# An antibody Fv against L-dopachrome isomerase

The target is L-dopachrome isomerase from Selaginella moellendorffii.

Target sequence: MPTLNISTNVPLDGVSTSDILKDASRTVARVLGKPESYVMIIINGAVPISFGGSEEPAAYGELVSIGAISPDSNKKLSKAIAELLQSKLAVPPNRFYIKFYDVKGSNFGWNGSTF

Starting Fv, numbered sequentially along each chain: VH: QVQLQETGGGLVQPGGSMKISCVTSGFDFSDAYMSWVRQSPGKGLEWVAEIVKLISEITTYYAPSVKGRFTVSRDDSQNMVYLQMNNLRAEDTGIYYCAQLNKKILTFDYWGQGTTVTVSS VL: DIVLTQTPLTLPVSPGQRATISCRASQSISDDFGIFLNWYQQKPGQPPKLLVHAASKLESGVPARFSGSGSGTDFTLTIHPVEPEDFATYYCQQFYKNRITFGGGTKLEIK

A model of the two together, with the target as the first chain:
Amino acid sequence: MPTLNISTNVPLDGVSTSDILKDASRTVARVLGKPESYVMIIINGAVPISFGGSEEPAAYGELVSIGAISPDSNKKLSKAIAELLQSKLAVPPNRFYIKFYDVKGSNFGWNGSTF
Amino acid sequence: QVQLQETGGGLVQPGGSMKISCVTSGFDFSDAYMSWVRQSPGKGLEWVAEIVKLISEITTYYAPSVKGRFTVSRDDSQNMVYLQMNNLRAEDTGIYYCAQLNKKILTFDYWGQGTTVTVSS
Amino acid sequence: DIVLTQTPLTLPVSPGQRATISCRASQSISDDFGIFLNWYQQKPGQPPKLLVHAASKLESGVPARFSGSGSGTDFTLTIHPVEPEDFATYYCQQFYKNRITFGGGTKLEIK
């Protein structure tokens, strides 16, 4: 059930978002050791963002997971997602924040219930 | 439709080296999780190694029994997976299967027929 | 690494009877999210065939006489009634996070 939600001020017009979603989904699933069928990837483009007082390309991500969150997996995902956003959207790694949330199944809904 | 075929097995002396190969077809190789799984009469099935492309990097995983001695690699232009086995020991003897993991549910759905590696003096 | 211990190593049964195969993990391979244990059947000269994933979910085409159960560290594959084609070796396998291991196998034999 891992969910990666990314917002960026970069417009997504003309960008292969399907490639971004596919690569992110496979990477999140494998690094967390979860079935990819449980992984959700969201990308929001053209969101107004200021970072350091600048509107140059930037992004913010949140990853929510029931377990599998650790310092090692967080570091791997932070690096991997930063590389993806740099290569596909030209967002510099130093203008990208990502936060990791380890949640209880009872606080995460799916299929009309909780986990 | 999915096809996996291992080659390159044979007889090798202890301390020797061998490279085995798996040719694949019928699926998107660049998106696939590929593994080597071996089987011996005394130990049954043992997962050996995995290789996957994550973002722009090739990532590998190894069983403790082979780490440092075996190297898994891939050639995406030829849809091939390789296993380089160095410093071979008698306990490495077995049938080596190439297997594709169903990443959706974490199951080994497709297996080759295997290639036999015998480590004996 | 997570060690999977299967018992018994050999299970003699007669056709029509119930066979129960146990798999015990050295640490939990389930969490709030799912159960990361699969079962495979292997006949001589063939690669393994997936029977069950997520401890209890039968694969398409697997007869209803097969059932899986368990969570945490203790898992069971049950065959009832045993048919002649079921005599084979059965393996449990886990994929919890980055680690894939197999059980030692249980050979189901005709009694």

All structures and binding outcomes here come from computed predictions, not from measurements.

## The target's helices and the loops against them

The first candidate changes VH isoleucine 55 to histidine. In CDR-H2, Ile55 rests against target Asp23, Thr27, Ala80 and Leu84, and its backbone hydrogen bonds to Thr27. The histidine variant is predicted to bind far less strongly, so the starting design remains the template. No reliable pose emerges to show new contacts. A plausible explanation is that a branched hydrocarbon suits this partly nonpolar patch much better than a flat, polar ring.

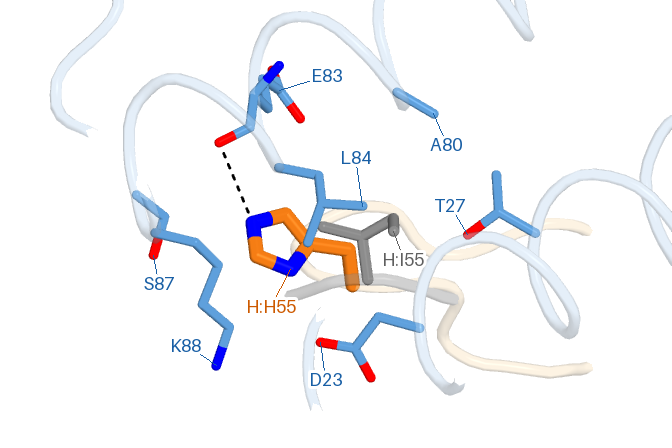
VH isoleucine 55 to histidine near target Asp23, Thr27, Ala80 and Leu84, with the old side chain gray, the new one orange and target residues blue. The close-ups each come from a single predicted structure, whose polar contacts are dashed; the text goes by what most predictions agree on, which may be fewer bonds.

The next replacement is VH tyrosine 33 to glutamate. This CDR-H1 tyrosine lies against target Arg26 and Arg30 and hydrogen bonds to the Arg26 backbone. When glutamate is introduced into the template, predicted binding declines sharply, and the replacement is dropped. The model cannot place this Fv with confidence. Although an acid looks like a natural partner for two arginines, the result suggests that they need the broad surface of the ring more than an added negative charge.

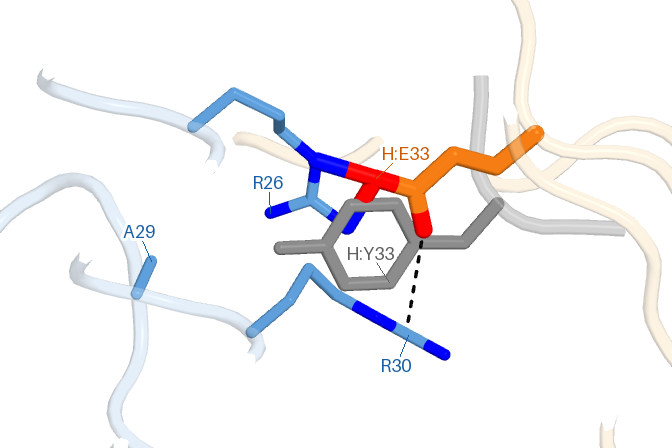
VH tyrosine 33 to glutamate, with target Arg26, Ala29 and Arg30.

Another candidate combines VH tyrosine 33 to serine with VL phenylalanine 33 to arginine. The tyrosine is the one lying on the two arginines, while the phenylalanine, in CDR-L1, touches target Met1, Lys34, Tyr38 and Ile66. As a variant of the template, this pair is expected to be a much weaker binder and is set aside. Its pose is again uncertain. Serine is too small to cover what tyrosine covers, and arginine would bring positive charge near target Lys34, but the loss cannot be assigned to either replacement alone.

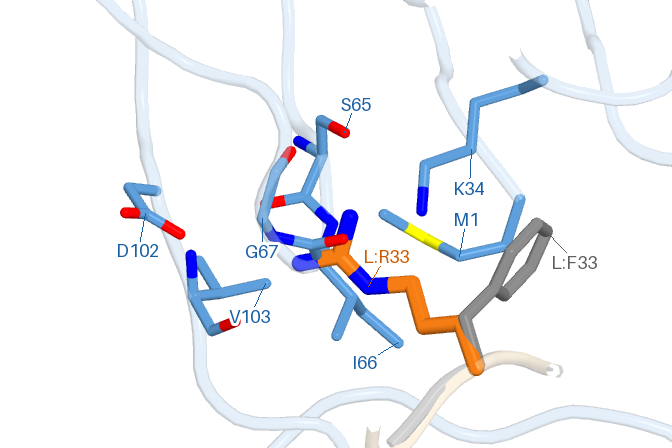
VL phenylalanine 33 to arginine, overlaid on the template's pose, with target Met1, Lys34 and Ile66 among the residues drawn.

## CDR-H3 and the surface around target Glu36

VH lysine 104 to phenylalanine comes together with VL aspartate 32 to asparagine. Lys104, in CDR-H3, hydrogen bonds to target Ser37 through its backbone, and Asp32, in CDR-L1, only grazes target Ile66, Gly105 and Phe115. The sequence containing both is predicted to bind more tightly and becomes the template.

VH Phe104 lies against target Glu36 and Ser37 and retains a backbone hydrogen bond to Ser37, while VL Asn32 settles against target Phe115. Elsewhere, VH Tyr33 loses its hydrogen bond to the target Arg26 backbone, and VH Lys103 comes close to that arginine's like charge. Both replacements exchange a charge that forms no salt bridge with the target for a neutral side chain that packs. That may explain the gain, though their separate shares are unknown.

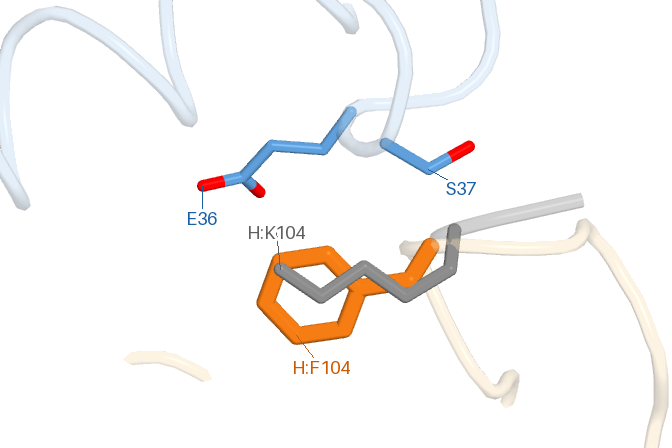
VH lysine 104 to phenylalanine, with target Glu36 and Ser37.

The following candidate changes VH leucine 54 to glutamine and VH lysine 103 to tyrosine. Leu54, in CDR-H2, touches target Arg26, Thr27 and Arg30. Lys103 sits near Arg26 and holds target Glu36 through packing, a salt bridge and a hydrogen bond between backbones. The computed outcome is a greatly destabilized complex, and neither replacement is kept.

Of the leucine's partners, VH Gln54 retains only Arg30. VH Tyr103 keeps the backbone bond to Glu36 but now rests on target Ala29 and Arg30, while VH Tyr33 loses its packing on both arginines. VH Asp31 takes over target Lys22 from VH Asp28, and Asp31 and VL Asn98 gain hydrogen bonds. These apparently cannot offset the disturbed packing around the arginines, which could stem from either replacement.

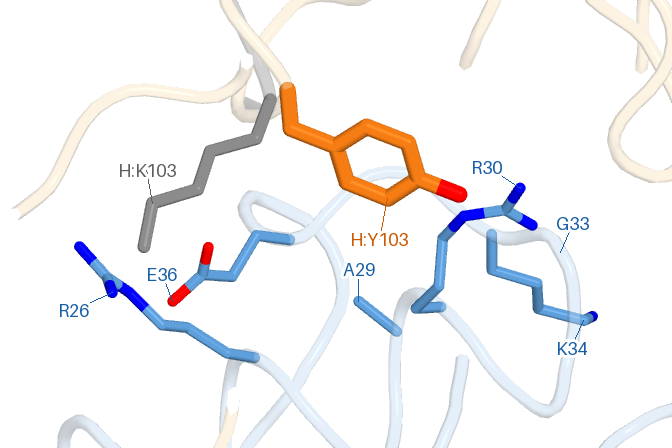
VH lysine 103 to tyrosine, with target Arg26, Ala29, Arg30 and Glu36 among the residues drawn.

## CDR-H1, CDR-H2 and the target's charged side chains

VH serine 56 to arginine alters a CDR-H2 residue that hydrogen bonds to target Glu83. Under this replacement, modelled binding is far worse, and the template stays as it is. Arginine could in principle pair with the glutamate, but the prediction yields no trustworthy pose. The long side chain may simply not fit where serine makes its short contact.

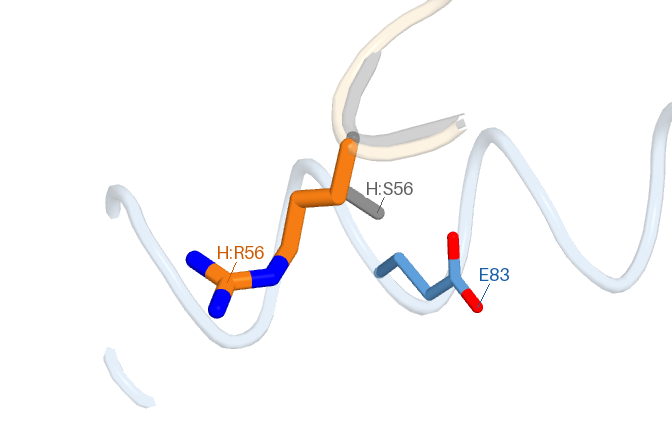
VH serine 56 to arginine, with target Glu83.

Next comes VH aspartate 31 to lysine, in CDR-H1. The aspartate rests against target Lys22 and Arg26 and forms a salt bridge with Arg26. The lysine variant is expected to bind less strongly and is not carried forward.

VH Lys31 finds a salt bridge with target Asp23 and still touches Arg26, but now presents a like charge to it. Its contact with Lys22 disappears, as does the bridge from VH Asp28 to Lys22. Small gains elsewhere, including the restored VH Tyr33 hydrogen bond, seem insufficient to make up for reversing the charge beside two basic residues.

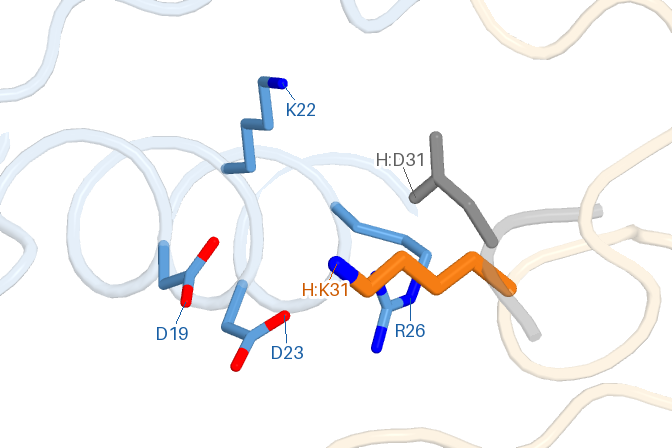
VH aspartate 31 to lysine, with target Asp19, Lys22, Asp23 and Arg26.

VH aspartate 31 to glutamate keeps the charge that faces target Lys22 and Arg26 and lengthens the side chain by one carbon. When it is introduced into the template, predicted binding declines, so aspartate stays. VH Glu31 forms a salt bridge with Lys22 but gives up Arg26, and VH Asp28 loses its own bridge to Lys22. Charge alone thus appears insufficient: the shorter acid seems better placed to engage both target residues.

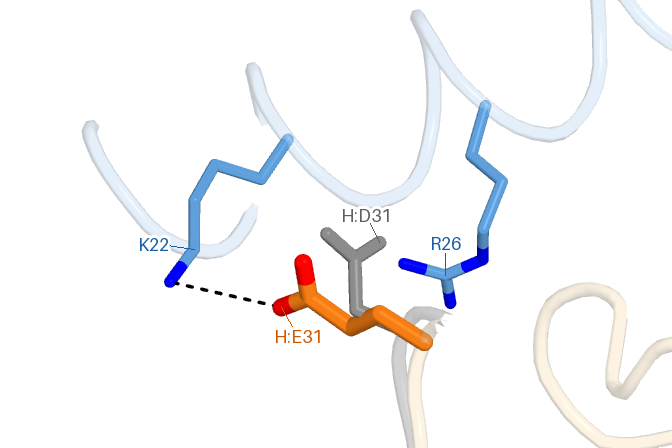
VH aspartate 31 to glutamate, with target Lys22 and Arg26.

The next candidate pairs VH valine 52 to isoleucine with VL lysine 97 to serine. Val52, in CDR-H2, only brushes target Arg26 and Arg30, and Lys97, in CDR-L3, has similarly faint contact with target Arg30 and Gly33. As a variant of the template, the pair is predicted to be a much weaker binder and is discarded. It has no dependable pose, and such light original contacts do not explain the loss. Either residue might help shape its loop next to Arg30.

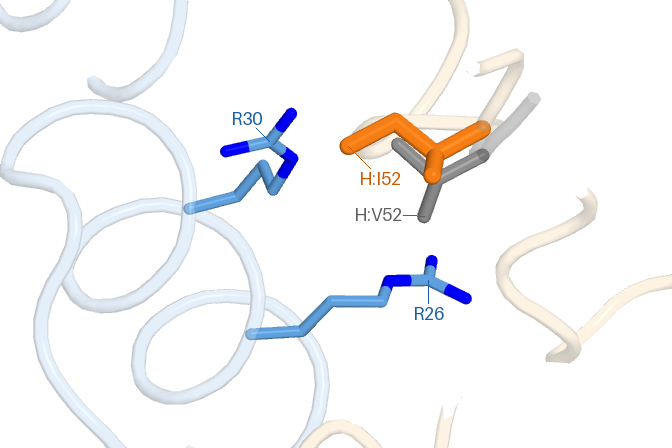
VH valine 52 to isoleucine, with target Arg26 and Arg30.

VH aspartate 31 to alanine is combined with VH glutamate 57 to valine. Asp31 engages target Lys22 and Arg26, whereas Glu57, in CDR-H2, hardly reaches target Lys79. The sequence containing both is expected to bind far more loosely, and the template is retained.

VH Ala31 touches only Arg26, VH Val57 makes no lasting target contact, and the bridge from VH Asp28 to Lys22 is lost again. New contacts from VL Gly34 and Phe36 to target Tyr38 do not compensate. Losing the acid at VH 31 probably contributes, given the other results there, but the valine may also matter.

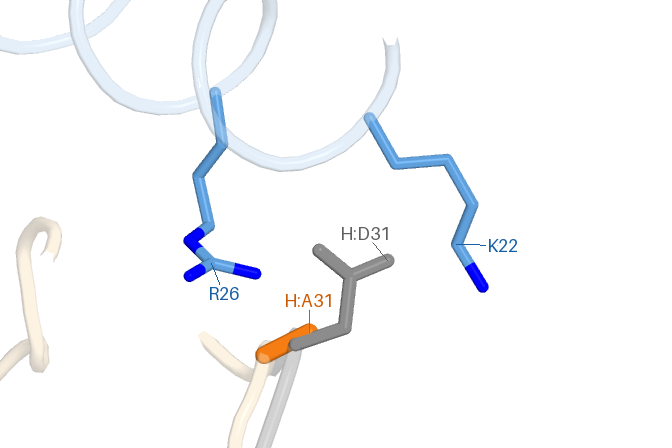
VH aspartate 31 to alanine, with target Lys22 and Arg26.

VH glutamate 50 to aspartate shortens a CDR-H2 side chain that forms a salt bridge with target Arg30. The predicted outcome is a strongly destabilized complex, so glutamate stays. No well-defined pose is available to inspect. Since the charge is unchanged, reach is the likely issue, with aspartate too short to meet Arg30 from this position.

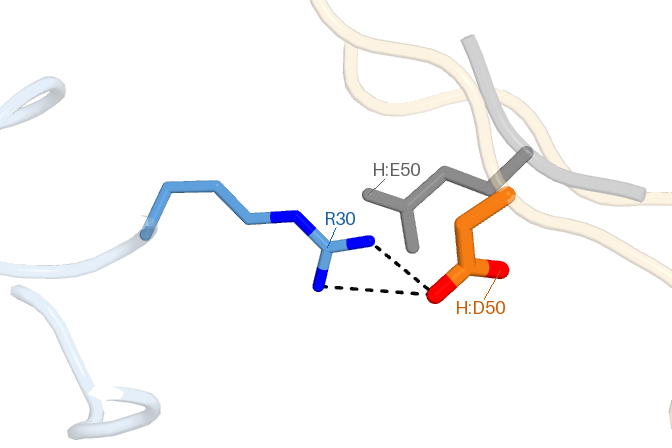
VH glutamate 50 to aspartate, with target Arg30.

VH serine 56 to histidine returns to the residue that hydrogen bonds to target Glu83. Under this replacement, computed binding is worse, and serine is kept. VH His56 touches and hydrogen bonds to target Ser87 instead of Glu83. Together with the arginine result, this suggests that a small side chain able to bond to Glu83 suits the position better than a larger one.

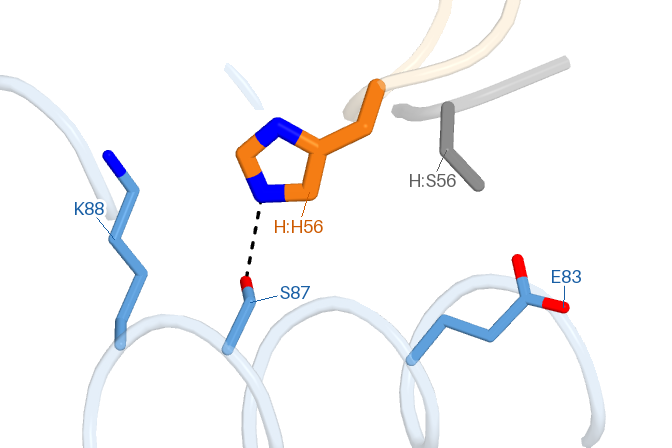
VH serine 56 to histidine, with target Glu83, Ser87 and Lys88.

## CDR-L1 and the VH loops beside target Arg26

VL glycine 34 to isoleucine adds a side chain at a CDR-L1 position with no persistent target contact. The isoleucine variant is predicted to bind more strongly, and it becomes the template. VL Ile34 nestles against target Met1, Pro35 and Tyr38. Its neighbor VL Phe33 gives up Met1, while VL Asn32 gains contact with target Ile66. The likely benefit is that a hydrophobic side chain now covers a nonpolar surface that glycine cannot reach.

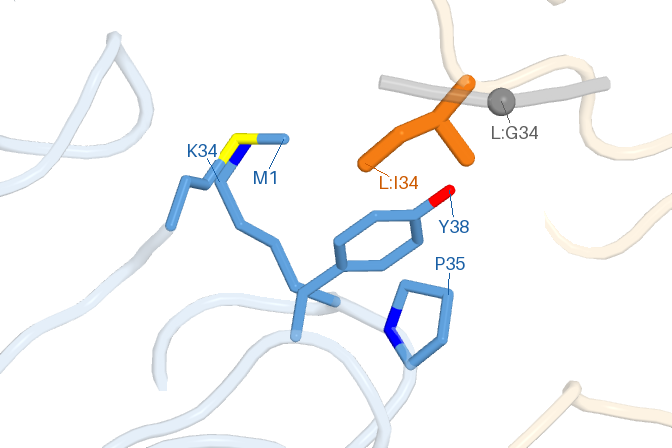
VL glycine 34 to isoleucine, with target Met1, Lys34, Pro35 and Tyr38.

VH aspartate 31 to lysine is then tried on this template, where the aspartate still touches target Lys22 and forms a salt bridge with target Arg26. With lysine introduced, modelled binding declines, and the replacement is dropped. VH Lys31 again lies against the like charge of Arg26, this time without a bridge to target Asp23. VH Tyr33 regains its hydrogen bond, but VH Asp28 loses target Lys22 and VL Asn32 loses target Ile66. The repeated result supports a local preference for negative charge.

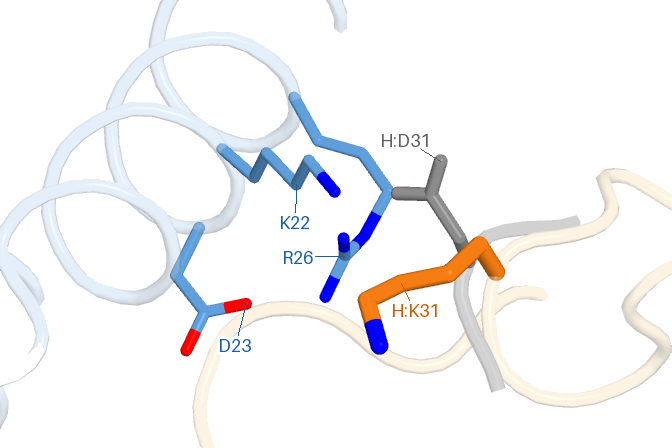
VH aspartate 31 to lysine, with target Lys22, Asp23 and Arg26.

VH lysine 103 to serine changes the CDR-H3 residue that holds target Glu36 by packing, a salt bridge and a backbone bond, while sitting close to target Arg26. As a variant of the template, it is predicted to be a stronger binder and is carried forward.

VH Ser103 keeps the backbone bond and makes a hydrogen bond to Glu36 in place of the salt bridge. VH Asp31 shifts its salt bridge from Arg26 to target Lys22, taking over from VH Asp28, and its backbone bonds to Arg26. VH Leu54 gains packing on Arg26, while VH Ile55 leaves target Asp23. Relief of the repulsion with Arg26 may outweigh the lost bridge. Tyrosine also removes that charge, but it is far bulkier and was tried only alongside another replacement.

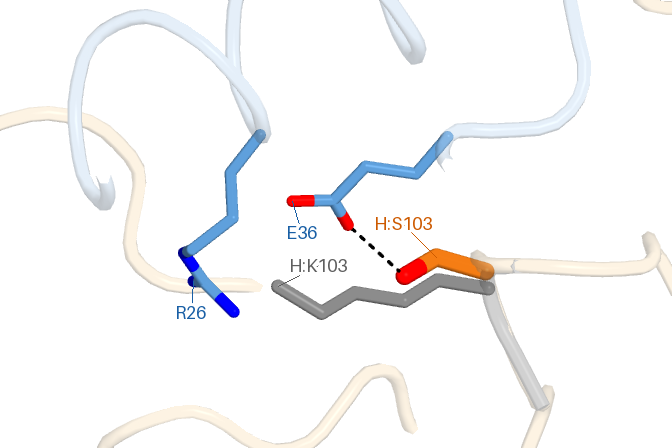
VH lysine 103 to serine, with target Arg26 and Glu36.

## The whole interface

The serine candidate is the best overall, with a confidently modelled interface and predicted binding far better than the start. It carries VH lysine 103 to serine, VH lysine 104 to phenylalanine, VL aspartate 32 to asparagine and VL glycine 34 to isoleucine.

Final sequence: VH: QVQLQETGGGLVQPGGSMKISCVTSGFDFSDAYMSWVRQSPGKGLEWVAEIVKLISEITTYYAPSVKGRFTVSRDDSQNMVYLQMNNLRAEDTGIYYCAQLNSFILTFDYWGQGTTVTVSS VL: DIVLTQTPLTLPVSPGQRATISCRASQSISDNFIIFLNWYQQKPGQPPKLLVHAASKLESGVPARFSGSGSGTDFTLTIHPVEPEDFATYYCQQFYKNRITFGGGTKLEIK

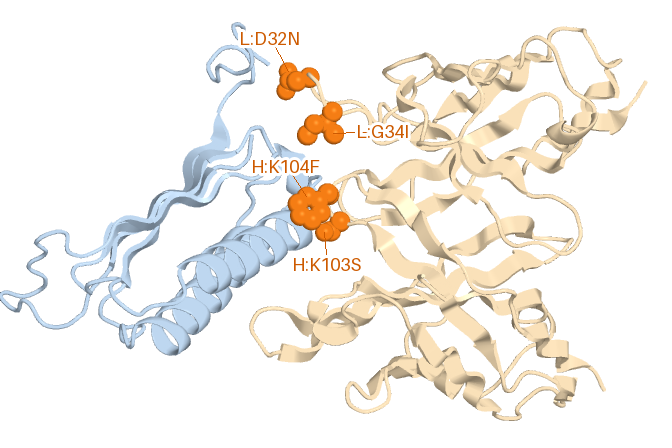
The final complex, with the target pale blue, the Fv pale orange and the side chains that differ from the start shown as orange spheres.

The predictions favor a binder built around target Arg26 and Arg30, with an aromatic ring at VH 33 against both and a full-length glutamate at VH 50 reaching Arg30. VH Leu54 adds packing there, and VH Tyr61 and VL Asn98 also meet Arg30, though neither was varied. Aspartate is preferred at VH 31 for target Lys22 and Arg26, isoleucine at VH 55 for target Thr27, Ala80 and Leu84, and a small serine at VH 56 near target Glu83.

Along target Glu36 and Ser37, the models favor backbone hydrogen bonds from CDR-H3, with a small, neutral polar residue at VH 103. Phenylalanine at VH 104 and asparagine at VL 32 are supported only as a pair. Target Met1, Pro35 and Tyr38 reward a hydrophobic side chain at VL 34. Nearby, the final model has VL Phe33 on target Trp110 and Phe115, and VL Asp31 paired with target Lys34.

The predictions argue against positive charge beside target Arg26, removing the ring at VH 33, a polar ring at VH 55 and bulk at VH 56. They also caution against treating the two acids as interchangeable, since VH 31 favors the shorter one and VH 50 the longer.